User: What surface does this minibinder cover on the PRC barrel domain of Clostridium perfringens ribosome maturation factor RimM?

Target: EDEYFIVDLVGCTVVDTEGFEYGKIKDVIQTPSNDVYWVQGKKEVLVPVLKDIVLDINMDEKLITIRPSGEW

Starting binder: QKLSKLQQEFFEFFLEEFEEIEKKYGGDSDVKNKAKEFREAFEEFQKDGSEEKRKKATQAVKDMLKLYKKLKKEEKKNKKNQ

In silico complex, binder last:
Amino acid sequence: EDEYFIVDLVGCTVVDTEGFEYGKIKDVIQTPSNDVYWVQGKKEVLVPVLKDIVLDINMDEKLITIRPSGEW
Amino acid sequence: QKLSKLQQEFFEFFLEEFEEIEKKYGGDSDVKNKAKEFREAFEEFQKDGSEEKRKKATQAVKDMLKLYKKLKKEEKKNKKNQ
Repeated sequence: EDEYFIVDLVGCTVVDTEGFEYGKIKDVIQTPSNDVYWVQGKKEVLVPVLKDIVLDINMDEKLITIRPSGEW
Repeated sequence: QKLSKLQQEFFEFFLEEFEEIEKKYGGDSDVKNKAKEFREAFEEFQKDGSEEKRKKATQAVKDMLKLYKKLKKEEKKNKKNQ
């Protein structure tokens, strides 16, 4: 089980598997079951942290990879 | 209309999260109203499948999350004042 502090997640860059860069996480909303990344930049997106949507979290590079938003 | 599996998973996640939020904050009329608006928008998207309905359902998610952030922030402030 991977746990990340909200302060470390804010500012991470969010990209999808097709190479589109959405922007950066501006806020992490802790809903009852999971977290939701509020991403702002080129395209605003609300990303629930689900295995089928958030594919990789690379804290060394501050880079988070998701499925393209049009799929969800 | 046919929602993708990921679209269904995305909105079903928020359906369940907002039910739990409504249990905790349901005394707030805005919480009840926004939760109902989301459920109705999601039902319309499930029936229609159009991009218009997807955007409406996504906006309802955003509106509820904004309210939830506000309520959590106010709860934290009140706790410190005690």

Advisor: It covers a hydrophobic patch with polar edges. Binder helix 1 runs from the target's W72 across P48 and V36 to the loop at P32, while helix 3 covers the target's I29, W38 and L46. All structures and binding outcomes here are computed predictions, with no experimental measurement behind them.

User: What happens with the binder substitutions F10→Y, E20→M, Y68→T and K72→N?

Advisor: They are expected to enhance affinity, and this mutant becomes the baseline. Y10 keeps the ring's contacts and adds a hydrogen bond to the target's L46 backbone. M20 and N72 preserve existing contacts, while T68 gives up target Q30 and T31. The new bond may help, but no substitution is isolated.

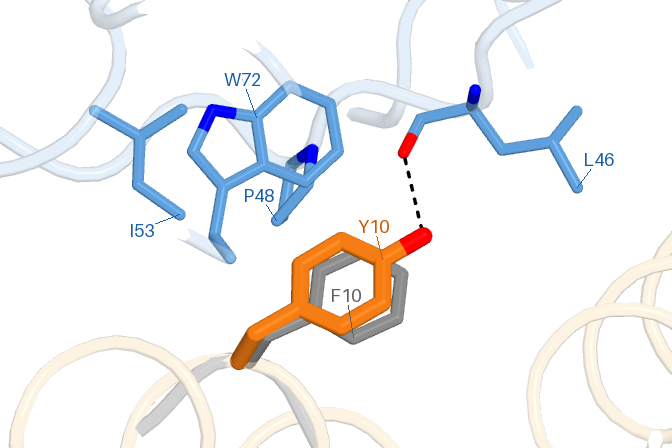
F10→Y with target L46, P48, I53 and W72, showing the old side chain gray, the new orange and target residues blue. Dashes in these pictures mark polar contacts in a single prediction; only those that persist from model to model count as bonds in the text.

User: And L6→W, T58→L, K62→Y and L65→R?

Advisor: The predicted loss is large. L6 and L65 normally rest against target W72 and I29 respectively, but this mutant cannot be placed reliably, so no new contacts explain it.

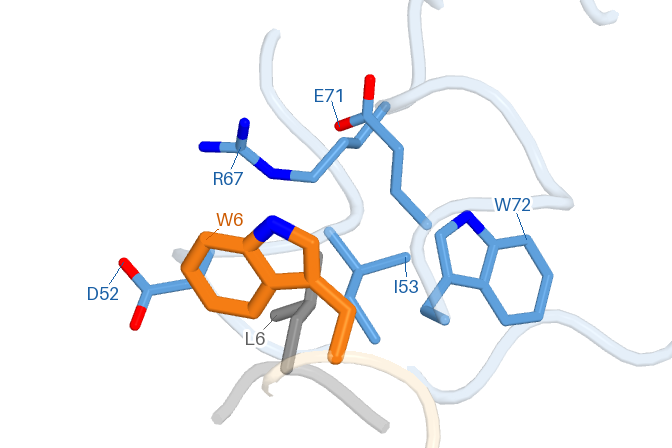
L6→W with target D52, I53, R67, E71 and W72.

User: What about Y10→F, M20→E, F45→V and N72→K?

Advisor: The modelled interface deteriorates. F10 loses the bond to target L46 and contact with I53, and binder K72 only grazes target Q30. This fits a useful tyrosine hydroxyl, though V45, away from the interface, could also matter.

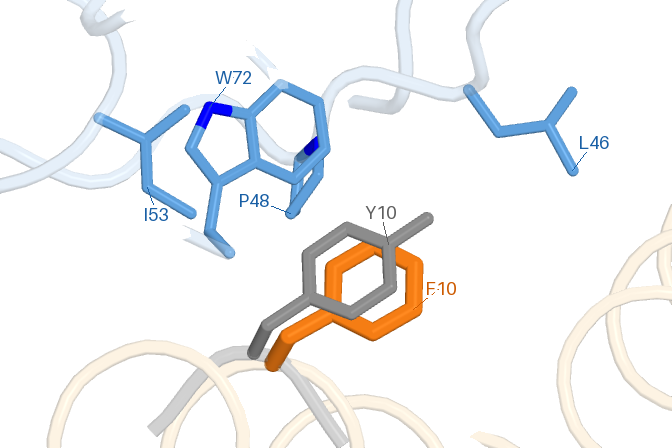
Y10→F with target L46, P48, I53 and W72.

User: How do S4→F, L6→V, E9→D and F14→L fare?

Advisor: They are expected to reduce affinity sharply. Position 4 loses its bond to target E71, V6 hardly reaches the target, and D9 and L14 disengage. Shorter side chains probably leave helix 1 poorly seated.

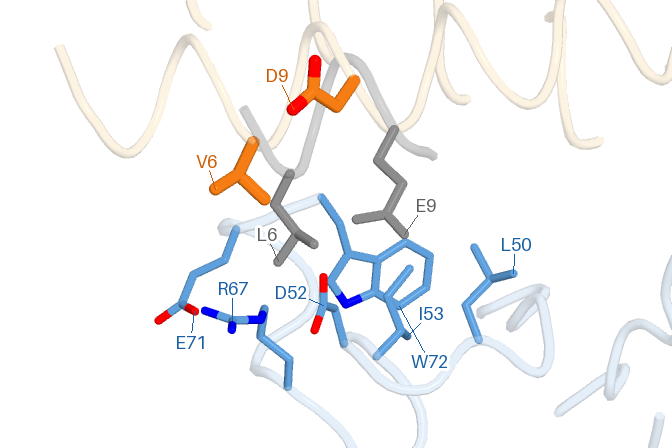
L6→V and E9→D with target L50, D52, I53, R67, E71 and W72.

User: And L6→A, F13→V, K62→Y and K66→L?

Advisor: This set is predicted to be very harmful. Of leucine's target partners, A6 keeps only E71. V13 loses target N34 and V36, and Y62 trades the salt bridge with target E44 for a backbone bond. Reduced hydrophobic coverage is a plausible cause.

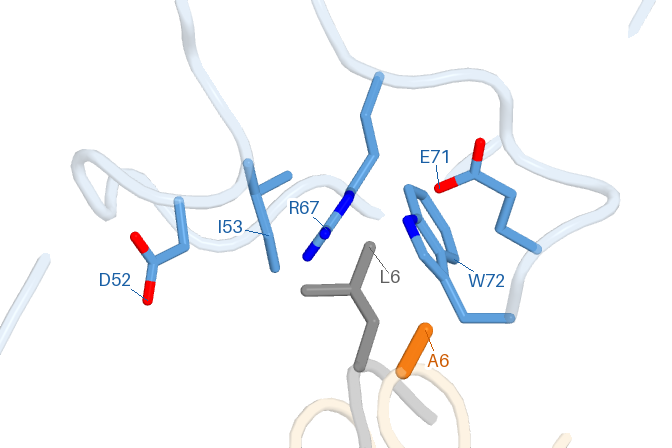
L6→A with target D52, I53, R67, E71 and W72.

User: What do Y10→L and F13→H do?

Advisor: The modelled interface deteriorates markedly. L10 loses target L46 and I53, while H13 hydrogen-bonds to target N34 but leaves V36. The polar bond apparently cannot replace what the larger rings provide.

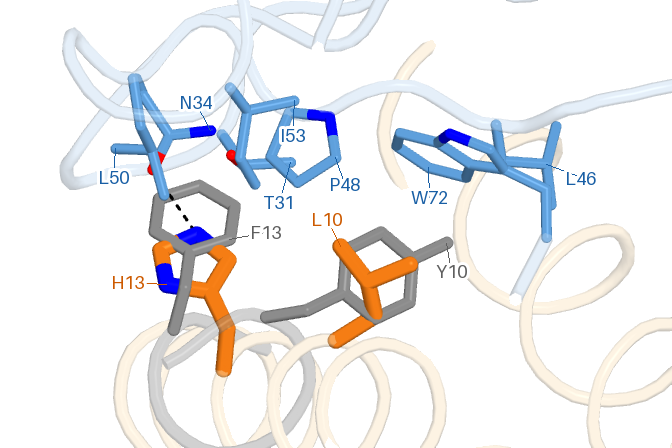
F13→H and Y10→L with target N34, L46, P48, L50, I53 and W72.

User: What about V61→P and K69→H?

Advisor: Expected affinity falls steeply. H69 replaces the salt bridge to target D27 with a hydrogen bond, and P61 loses a faint contact with target L46. Proline may also distort helix 3.

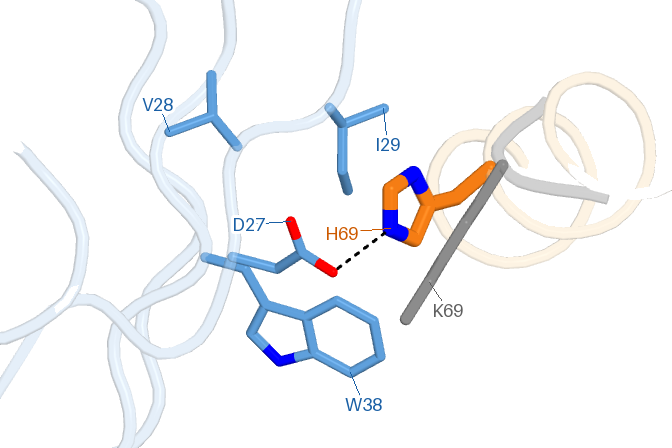
K69→H with target D27, V28, I29 and W38.

User: And E9→V with F13→L?

Advisor: That is a predicted loss. V9 removes a negative charge beside the target's acidic D52, but L13 no longer reaches target N34 or V36. Lost packing may outweigh any relief from repulsion.

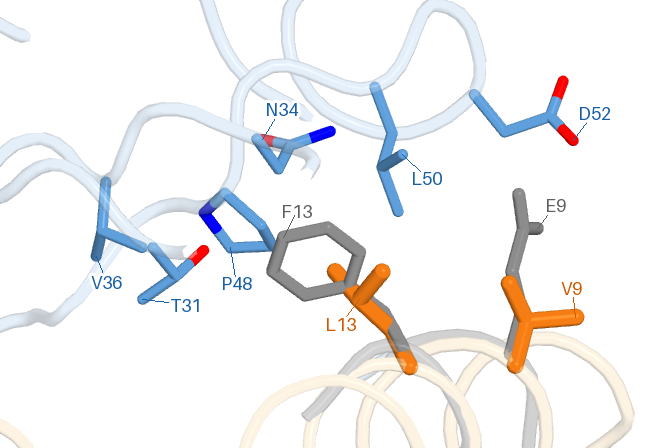
F13→L and E9→V with target N34, V36, P48, L50 and D52.

User: How about Q7→D and L65→Q?

Advisor: The pair is predicted to be strongly harmful. D7 lets go of target W72. Q65 loses target V36 and puts an amide against I29 and L46, a hydrophobic site that probably suits leucine better.

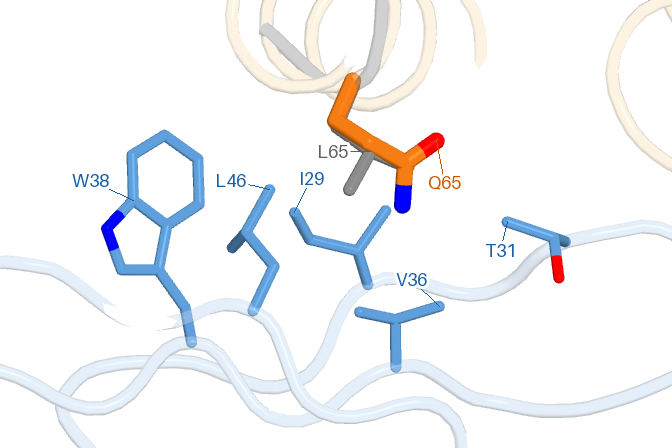
L65→Q with target I29, T31, V36, W38 and L46.

User: What follows from E9→M, Y10→R, F13→W and E17→D?

Advisor: A large predicted loss follows. R10 bonds to the target's W72 backbone but abandons L46, P48 and I53, and M9 scarcely meets target D52. W13 keeps its partners and D17 its hydrogen bonds, making arginine a suspect, though unproven.

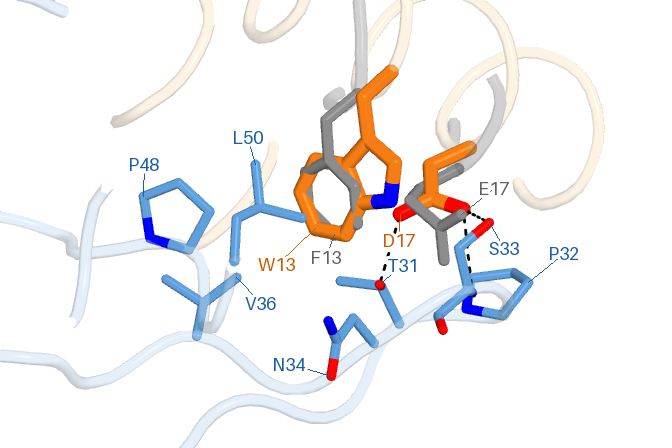
E17→D and F13→W with target T31, P32, S33, N34, V36, P48 and L50.

User: And E9→Y with K62→Q?

Advisor: They are expected to reduce affinity. Y9 adds contact with target L50, but Q62 turns the salt bridge to target E44 into a hydrogen bond, and binder L6 loses target D52 and I53. Either change could be responsible.

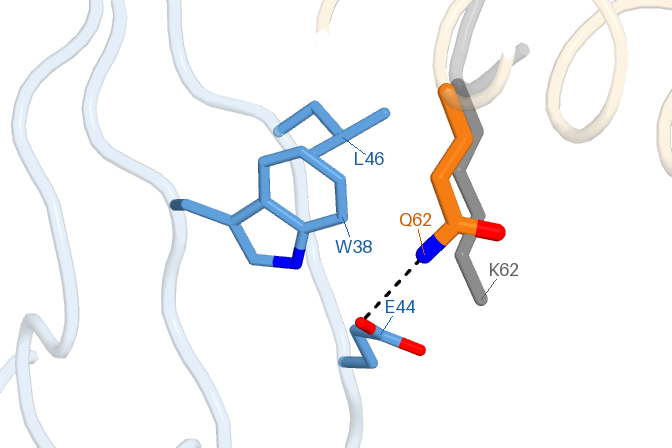
K62→Q with target W38, E44 and L46.

User: What about E51→K and T58→I?

Advisor: The modelled interface improves, making this mutant the baseline. K51 has no lasting target contact, and I58, like threonine, only brushes target L46. The benefit may be indirect: binder R54 now bonds to the target's W72 backbone, and binder V61 settles against L46.

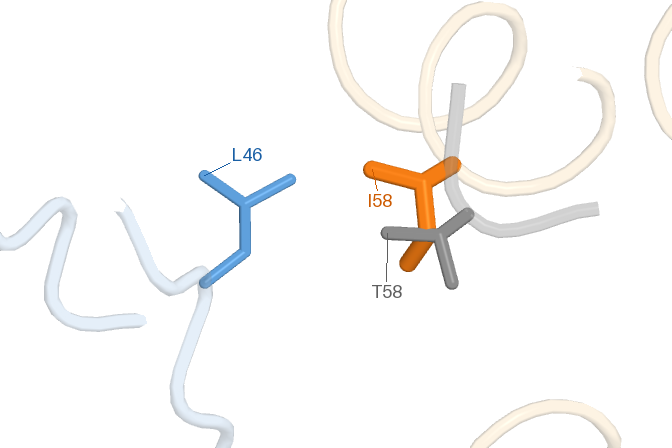
T58→I with target L46.

User: How do E17→W, I58→W, K62→M and K69→Y fare?

Advisor: They are expected to reduce affinity greatly. W17 loses the hydrogen bonds to target T31 and S33, while M62 and Y69 give up the salt bridges to target E44 and D27. W58 reaches E44, apparently without compensating.

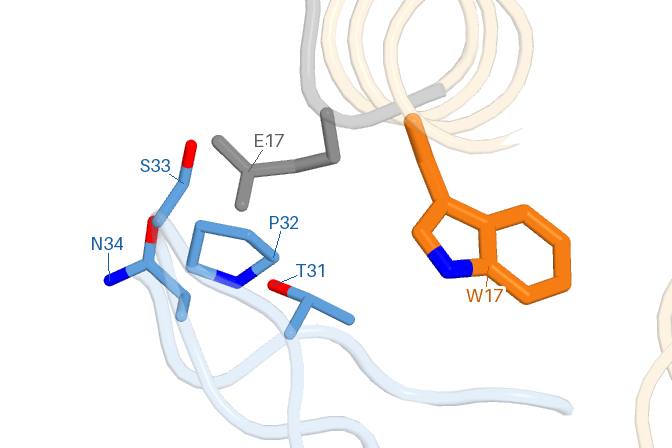
E17→W with target T31, P32, S33 and N34.

User: And F13→Y, R54→Q, K66→V and N72→Y?

Advisor: The modelled interface deteriorates severely. Y13 gains hydrogen bonds to target T31 and N34 but loses V36. Binder Q54 and Y72 lose backbone bonds to target W72 and Q30 respectively, so several losses may add up.

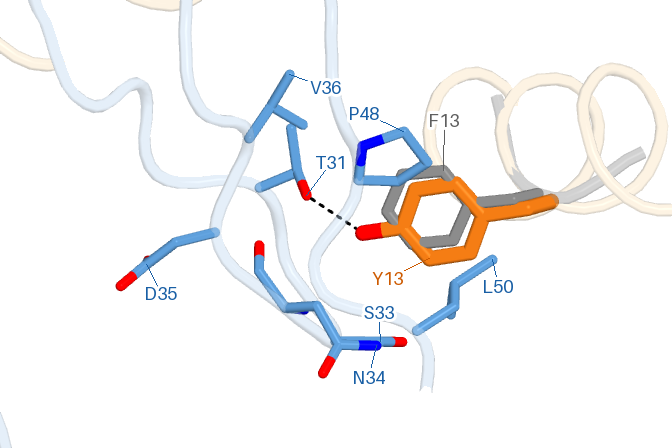
F13→Y with target T31, N34, V36, P48 and L50.

User: What about E9→D with F13→L?

Advisor: This is predicted to be harmful. D9 loses target D52, and L13 again misses target V36, consistent with that site needing phenylalanine's reach.

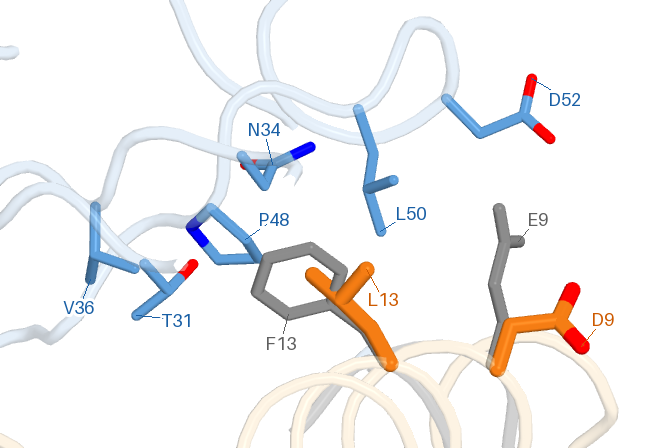
F13→L and E9→D with target N34, V36, P48, L50 and D52.

User: And S4→N with K66→V?

Advisor: The pair is predicted to be harmless but no better, so the baseline stays. N4 skims target E71 as serine does, and V66 still meets target W38, suggesting that lysine's charge is dispensable here.

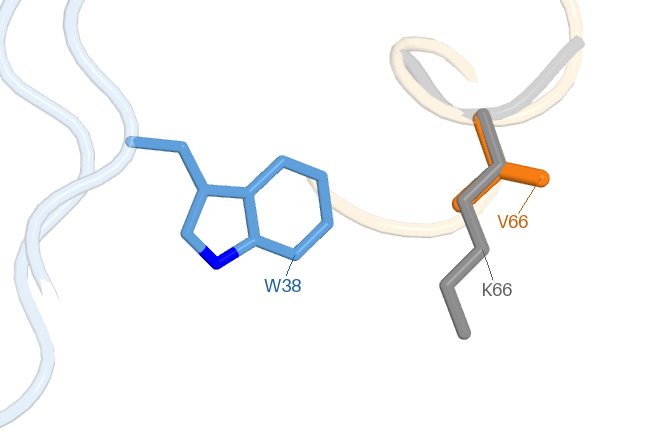
K66→V with target W38.

User: What do L6→Q and K62→I do?

Advisor: They bring a predicted loss. Q6 loses target R67, while I62 retains target W38 and L46 but cannot pair with E44's charge. Both may contribute.

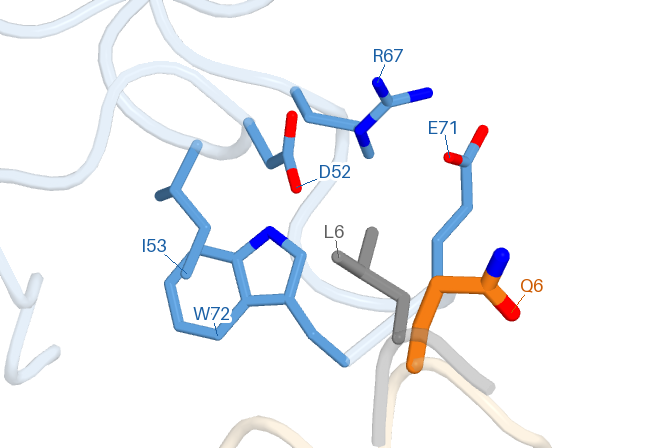
L6→Q with target D52, I53, R67, E71 and W72.

User: Which design is best overall?

Advisor: The baseline carrying F10→Y, E20→M, E51→K, T58→I, Y68→T and K72→N, a large predicted gain over the start with a confidently modelled interface.

Its sequence: QKLSKLQQEYFEFFLEEFEMIEKKYGGDSDVKNKAKEFREAFEEFQKDGSKEKRKKAIQAVKDMLKLTKKLNKEEKKNKKNQ

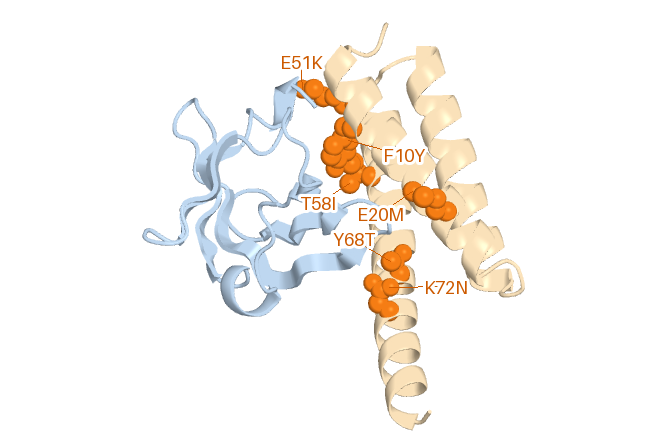
The final complex, with the target pale blue, the binder pale orange and side chains that differ from the start as orange spheres.

User: What does this target want from a binder?

Advisor: The predictions favor a hydrophobic centre, though grouped substitutions make each preference an inference. On helix 1, that means leucine at 6 against target W72, tyrosine at 10 bonding to the target's L46 backbone, and phenylalanines at 13 and 14 over target V36 and P48. On helix 3, leucine at 65 covers target I29, V36 and L46.

At the edges, they favor glutamate at 17 for target T31 and S33, arginine at 54 for the target's W72 backbone, and lysines at 62 and 69 for target E44 and D27. Positions 4 and 66 appear more tolerant. The predictions disfavor smaller or strongly polar replacements in the centre, loss of those salt bridges, and proline within helix 3.